# Reading a Nanobody Interface on Proteasome Assembly Chaperone 4

Target, proteasome assembly chaperone 4 from Babesia: MEVHKASFSVYDKTLNVMSVELKSGVYIWVGDESLTFQDLHCGFPNTTIQGEDTLGTTLIGDLDAISSDISKALAKKLNIPVFLSLNYDETDCTVQSVLQQELMDTIINMYPQYVKT

Starting nanobody, the first baseline: QVQLQESGGGLVQAGSSLRLACAATGSSSPFHRLGWYRQAPGKQRGMVAIIRTDGKTNYADSVKGRFTISRDNAKNTVYLQMNSLKPEDTATYYCHATAWEYDPNFLKQAHYWGQGTQVTVSS

Co-folded model of the target and the binder:
Amino acid sequence: MEVHKASFSVYDKTLNVMSVELKSGVYIWVGDESLTFQDLHCGFPNTTIQGEDTLGTTLIGDLDAISSDISKALAKKLNIPVFLSLNYDETDCTVQSVLQQELMDTIINMYPQYVKT
Amino acid sequence: QVQLQESGGGLVQAGSSLRLACAATGSSSPFHRLGWYRQAPGKQRGMVAIIRTDGKTNYADSVKGRFTISRDNAKNTVYLQMNSLKPEDTATYYCHATAWEYDPNFLKQAHYWGQGTQVTVSS
Repeated sequence: MEVHKASFSVYDKTLNVMSVELKSGVYIWVGDESLTFQDLHCGFPNTTIQGEDTLGTTLIGDLDAISSDISKALAKKLNIPVFLSLNYDETDCTVQSVLQQELMDTIINMYPQYVKT
Repeated sequence: QVQLQESGGGLVQAGSSLRLACAATGSSSPFHRLGWYRQAPGKQRGMVAIIRTDGKTNYADSVKGRFTISRDNAKNTVYLQMNSLKPEDTATYYCHATAWEYDPNFLKQAHYWGQGTQVTVSS
């Protein structure tokens, strides 16, 4: 099993990424050196199924966590299921927006073979 | 290698405008993210504005509506238009850039900083 690694910055803070390819999707862990695991969401790509409001599920953590939205967005972009564990506590909406932008871009650059044009 | 050089700082009165520019040299491609940070004496450096290659921007709340960031990818230059300046905006302003560094097993962002340009706003 190959582990893909990355890091990115939200302003001056560096976050680490560890990701593995599964048989039917990808698992992505994001966090700092404390190596916590407090959050897990799964996003599914929209195909022919109606009811797009059900394209994701929370396995661990808060239903309203930003990682829920990010996992759905990544699954859409990559057209595969995405299991995302985001272990970074931030409540500032501006910082969360930068986090989402940078994480999306990091994963797109990590898995360019999955990205739909 | 990559160097960032700021210009456009100075001493102005409150309510005035300034435009900062930061020119990047030593790079043949656009940076992933360009931005402006500032540090007043005795304070930590904080984000002012950032702009990505796709044009998306983010601003600190304290400058939103007064400052505008823009970039010219052909010149590898980022600008900060600062309007309605307040004494609280007095700081050293630093240009910041990130670029992706690719390694077979590790993708990371490289960081580049300018030397800083002083902006002083008198009351």

Residues are numbered sequentially along each chain, not by an antibody scheme. Every structure and every effect on binding described here was computed, not measured, so read each one as a prediction.

## The site

The target offered two neighboring surfaces. One was helical, running from Thr94 to Met110, with the acids Glu102 and Asp105 among polar and small residues such as Gln101, Ser97 and Val98. The other was a strand, Lys5 to Val10, leading into a loop at Tyr11 and Asp12.

In the starting model, the nanobody's His32, Arg33 and Arg52 met the acids. Its Asn58 lay against Val98, and Trp100 sat by Asp105 and Thr106. Further along CDR3, Phe106 and Leu107 covered the strand, while Gln109 reached Phe8, Ser9 and Glu102.

## W100Y

The first candidate carried W100Y in CDR3, and it underperformed the baseline in silico. Trp100 had hydrogen-bonded to the target's Asp105 and packed against Asp105 and Thr106. The variant was not placed confidently, so Tyr100's contacts cannot be read. Tyrosine is also aromatic and polar, but smaller, which may have left this spot less well filled.

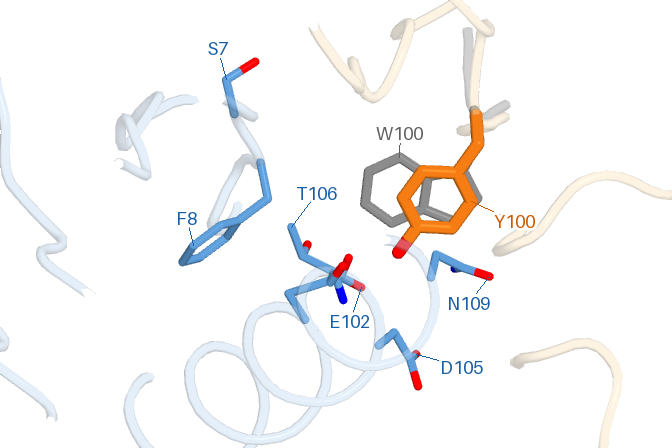
Close-up of W100Y, with the old side chain gray, the new one orange, and target residues Ser7, Phe8, Glu102, Asp105, Thr106 and Asn109 blue. Here and below, any dashes link polar atoms that lie close in one sampled model; the discussion ignores those that don't recur across predictions.

## L107P

Next came L107P, also in CDR3. It was expected to hurt binding, so the baseline stayed. Leu107 had paired backbone to backbone with Lys5 and Ser7 on the target strand, while its side chain packed on Ala6 and Asn109. No reliable model of Pro107 emerged. Proline lacks a backbone N–H, so weaker strand pairing is a likely cause.

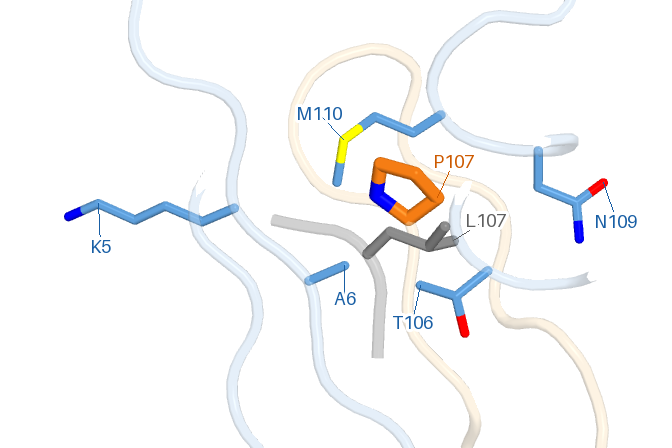
Close-up of L107P with target residues Lys5, Ala6, Thr106, Asn109 and Met110.

## H32N/Q109E

This candidate joined a CDR1 change, H32N, to a CDR3 change, Q109E. The pair brought a predicted loss. His32 had hydrogen-bonded to Glu102 and Asp105; Gln109 had packed on Phe8 and hydrogen-bonded to Glu102 and the backbone of Ser9. Neither new side chain was positioned with confidence. A negative charge near Glu102 could be unfavorable, but the pair cannot show which change mattered.

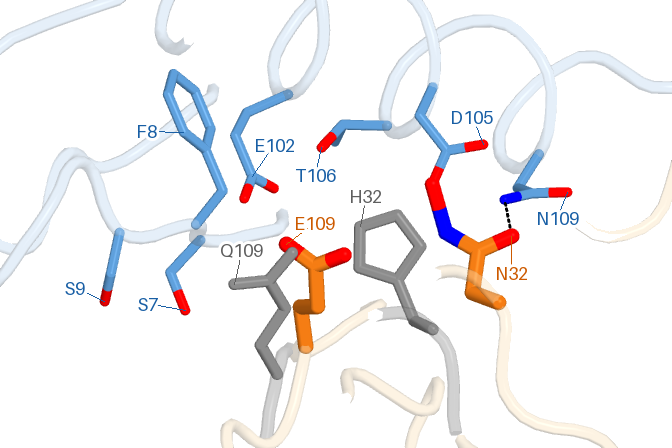
Close-up of H32N/Q109E with target residues Ser7, Phe8, Ser9, Glu102, Asp105, Thr106 and Asn109.

## L107F

L107F kept position 107 hydrophobic but made it larger and aromatic. The candidate underperformed the unchanged baseline in silico. Leu107's packing on Ala6 and Asn109 was the contact at stake, and the model gave no dependable view of its replacement. Phenylalanine's bulk may have been too much for this place.

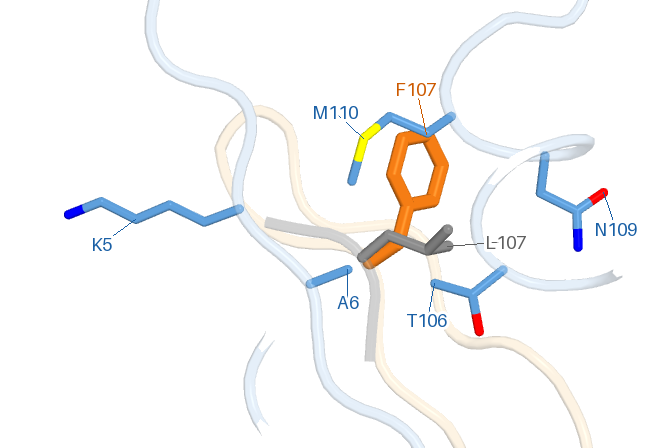
Close-up of L107F with target residues Lys5, Ala6, Thr106, Asn109 and Met110.

## N58I/F106L

N58I in CDR2 was combined with F106L in CDR3, and the candidate was predicted to bind less well than the baseline, which was kept. Asn58 had packed on Val98, and Phe106 on Lys5, Ala6 and Ser7. The new contacts could not be read reliably. Isoleucine gave up Asn58's polarity and leucine gave up an aromatic ring, but the loss cannot be assigned to either.

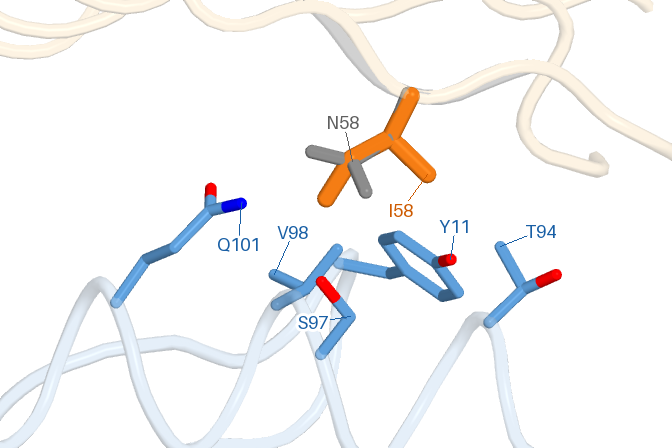
Close-up of N58I, laid onto the earlier design's pose, with target residues Tyr11, Thr94, Ser97, Val98 and Gln101.

## Q109M

Q109M tested a side chain of similar length without the amide. It was expected to hurt, and the baseline did not move. Gln109 had combined packing on Phe8 with hydrogen bonds to Glu102 and the Ser9 backbone. Met109's placement was uncertain, but methionine cannot replace the amide's hydrogen bonding, which probably counted against it.

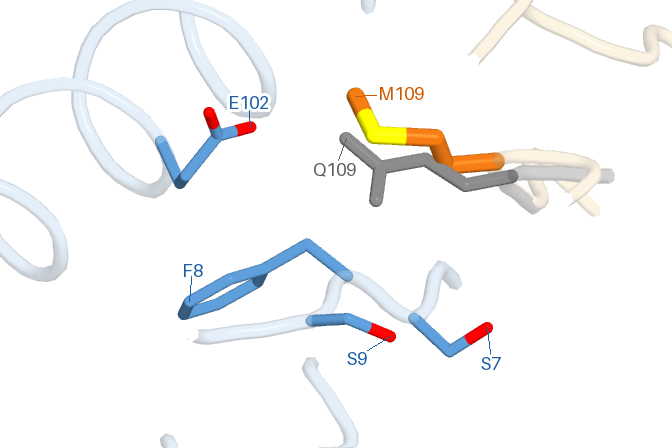
Close-up of Q109M with target residues Ser7, Phe8, Ser9 and Glu102.

## F106I

F106I replaced an aromatic ring with a smaller, branched side chain. The candidate was predicted to perform about as well as the baseline, which stayed in place. Phe106 had packed on Lys5, Ala6 and Ser7; Ile106 kept the first two and lost Ser7. An aromatic ring therefore did not seem essential here.

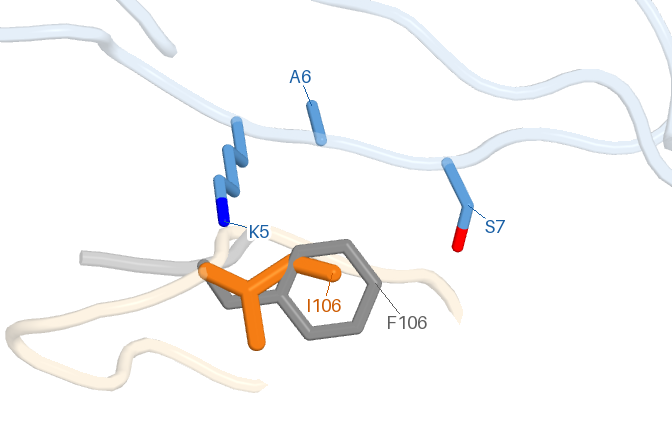
Close-up of F106I with target residues Lys5, Ala6 and Ser7.

## R52G/L107V

R52G in CDR2 came together with L107V in CDR3. The result was a predicted loss, and neither was carried forward. Arg52 had formed salt bridges with Glu102 and Asp105 and a hydrogen bond to the Gln101 backbone. Glycine has no side chain to do any of this, and valine is smaller than leucine. Either change may have contributed, and the uncertain model could not separate them.

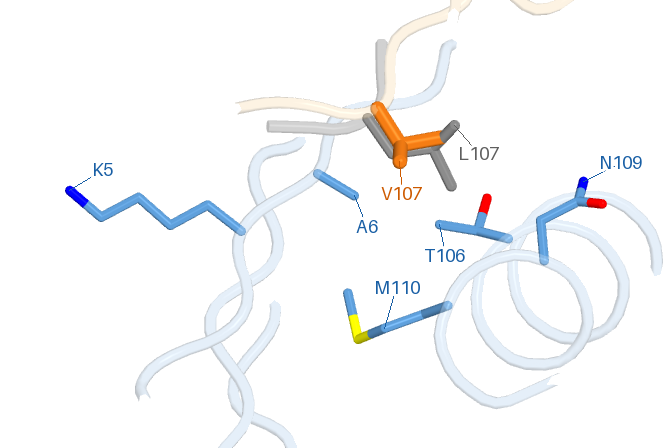
Close-up of L107V with target residues Lys5, Ala6, Thr106, Asn109 and Met110.

## R52Y/N105Q

R52Y was paired with N105Q in CDR3, and this candidate outperformed the baseline in silico, becoming the new one. Arg52's salt bridges disappeared. Tyr52 instead packed on Gln101 and Glu102 and hydrogen-bonded to Glu102. Residue 105 made only a marginal approach to Lys5 before and after.

Elsewhere, Lys56 gained a hydrogen bond to Gln101, while Arg33 lost packing on Glu102 and Trp100 lost its hydrogen bond to Asp105. Tyrosine's mix of aromatic surface and polarity may suit this helix, though the two changes were not tested apart.

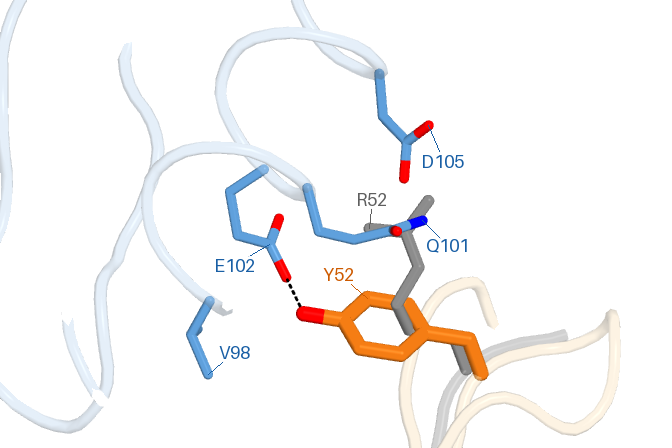
Close-up of R52Y with target residues Val98, Gln101, Glu102 and Asp105.

## H32N

On the new baseline, H32N was tried by itself. It underperformed in silico and was set aside. His32 now hydrogen-bonded to Glu102 and packed on Glu102 and Asp105. Asn32 was not modeled confidently, but it is smaller and lacks the aromatic ring, so reduced packing beside the acids is a reasonable inference.

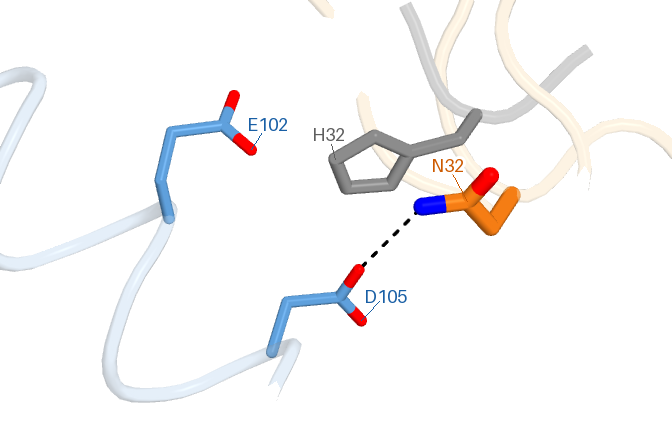
Close-up of H32N with target residues Glu102 and Asp105.

## Q109N

Q109N kept the amide but shortened the side chain. The predicted loss was large, and the baseline remained. Gln109 had been packing on Phe8 and hydrogen-bonding to Glu102. With no trustworthy pose for Asn109, its contacts are unknown, but the shorter side chain may not have reached both partners.

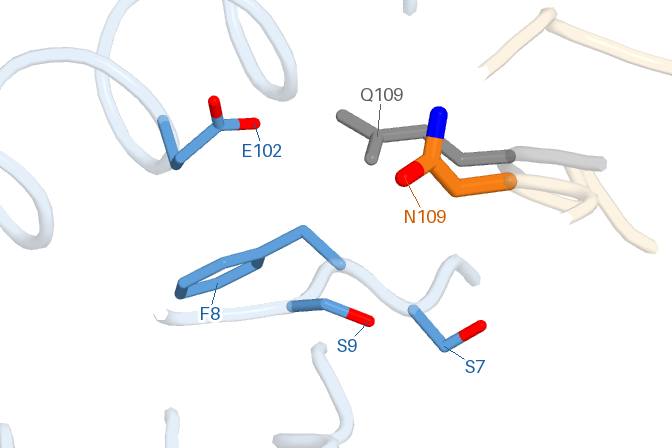
Close-up of Q109N with target residues Ser7, Phe8, Ser9 and Glu102.

## K56N

K56N, in CDR2, exchanged a long, charged side chain for a short, neutral one. This gave a predicted gain, and Asn56 joined the baseline. Both residues hydrogen-bonded to Gln101, so the listed contacts do not explain the difference. One possibility is that the shorter, less flexible side chain held the same contact at a lower cost.

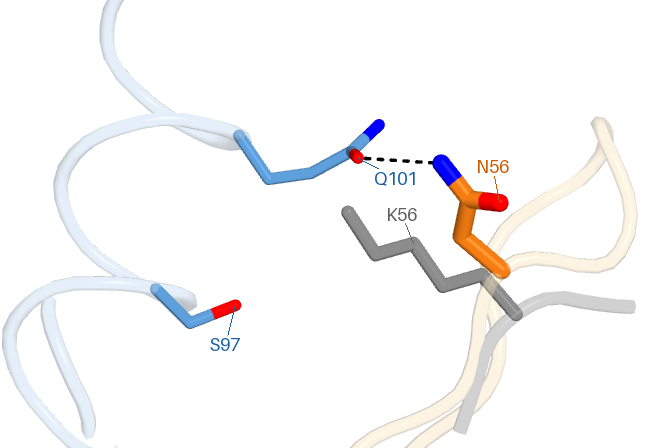
Close-up of K56N with target residues Ser97 and Gln101.

## H32R

H32R placed a positive charge beside two acids. Even so, the candidate was expected to bind less well than the baseline, which kept His32. Arg32 formed salt bridges with Glu102 and Asp105, and Trp100 regained a hydrogen bond to Asp105. His32's packing on Asp105 was lost, but the contacts on their own do not account for the result. Added salt bridges need not mean a better predicted interface.

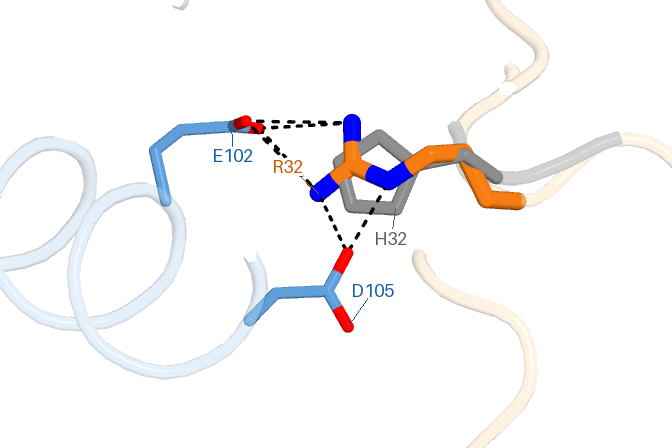
Close-up of H32R with target residues Glu102 and Asp105.

## N58Y

N58Y brought a large aromatic residue to CDR2. The predicted gain was large, and Tyr58 entered the baseline. Asn58 had hydrogen-bonded to Tyr11 and the Thr94 backbone while packing on Val98. Tyr58 gave up those hydrogen bonds, packed across Ser97, Val98 and Gln101, and hydrogen-bonded to Gln101.

Arg33 also gained a hydrogen bond to Ser9, and Asp54 one to Gln101, while His111 lost its hydrogen bond to Ser9. The broader packing of a large, partly polar ring is the likeliest reason.

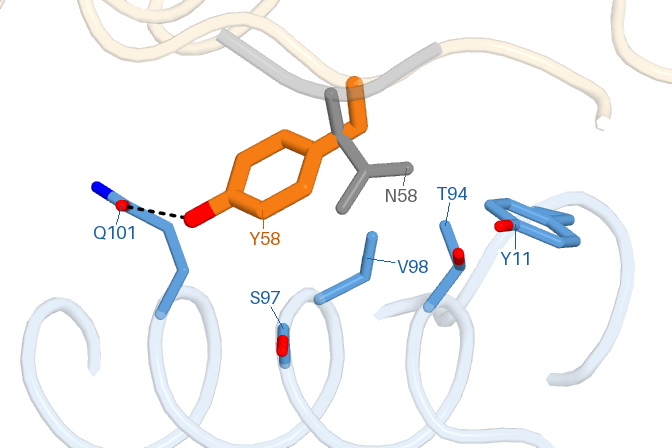
Close-up of N58Y with target residues Tyr11, Thr94, Ser97, Val98 and Gln101.

## F106E

F106E put an acid where a hydrophobic ring had been. The candidate came out roughly level with the baseline, which was retained. Glu106 still packed on Lys5 and Ala6 but not Ser7, and Gln109 gained a hydrogen bond to the Ser9 backbone. Glutamate's charge may be tolerated because Lys5 is positive.

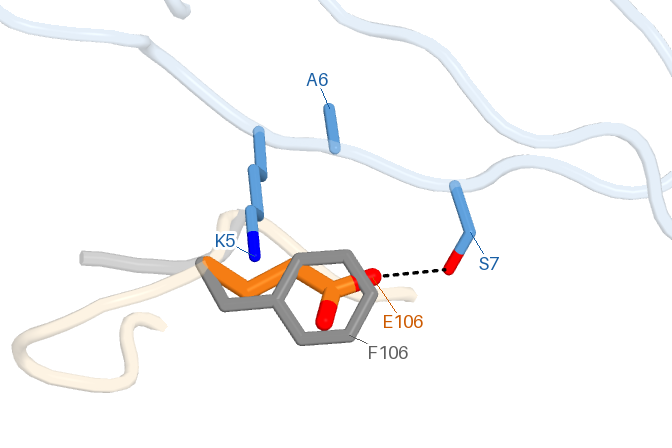
Close-up of F106E with target residues Lys5, Ala6 and Ser7.

## Q109E

Q109E was now tested without a partner. It brought a predicted loss, leaving the baseline as it was. Glu109 still packed on Phe8 and hydrogen-bonded to Ser9, but its negative charge lay close to Glu102. His32 also lost its contacts with Glu102 and Asp105. Repulsion between like charges is the simplest explanation.

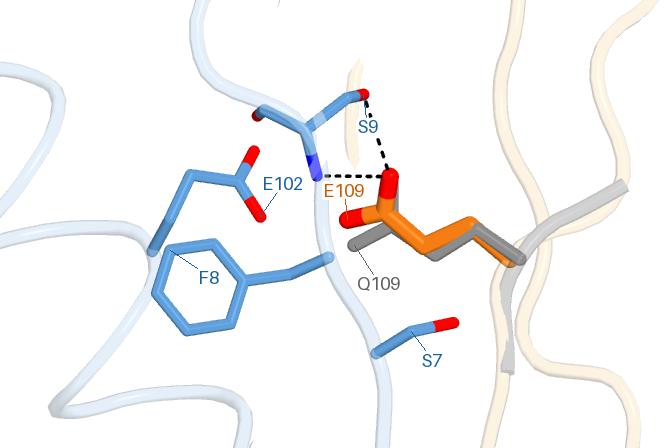
Close-up of Q109E with target residues Ser7, Phe8, Ser9 and Glu102.

## The final design

The best design overall combined R52Y, N105Q, K56N and N58Y. It was predicted to outperform the starting nanobody by a wide margin, with a confidently modeled interface.

Final sequence: QVQLQESGGGLVQAGSSLRLACAATGSSSPFHRLGWYRQAPGKQRGMVAIIYTDGNTYYADSVKGRFTISRDNAKNTVYLQMNSLKPEDTATYYCHATAWEYDPQFLKQAHYWGQGTQVTVSS

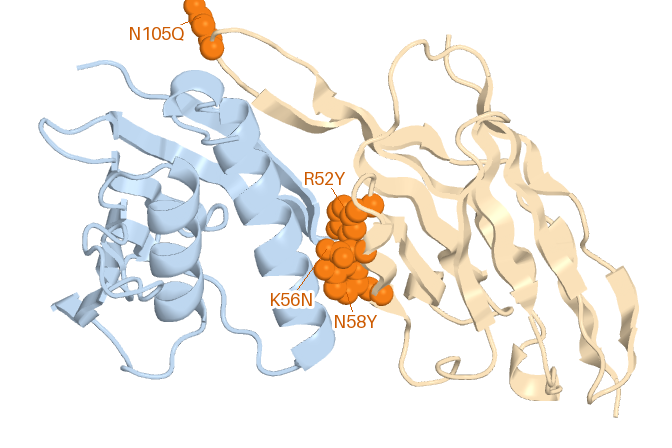
The whole final complex, with the target pale blue, the binder pale orange, and the side chains that differ from the start shown as orange spheres.

## What this target wants from a binder

The predictions favor a CDR2 that lays neutral, polar and aromatic side chains along the target's helix. Tyrosine at 58 had the clearest support, packing on Ser97, Val98 and Gln101. Asparagine at 56 was preferred to lysine. Tyrosine at 52 looked better than arginine, but it arrived with N105Q, so its own share is unknown.

Near Glu102 and Asp105, the predictions favor histidine at 32 over asparagine or arginine, and tryptophan at 100 over tyrosine. Arg33 held a salt bridge with Glu102 in the final model, but it was never varied.

Against the strand, position 107 favors leucine: proline and phenylalanine both looked worse, and valine did too, though only alongside R52G. Position 109 needs glutamine's length and neutral amide, since methionine, asparagine and glutamate were all expected to hurt. Position 106 is more forgiving. Isoleucine and glutamate roughly matched phenylalanine, while leucine was tested only with N58I.

What to avoid, then, is a negative charge beside Glu102, a shortened side chain at 109, and the assumption that more salt bridges with the acids will improve predicted binding.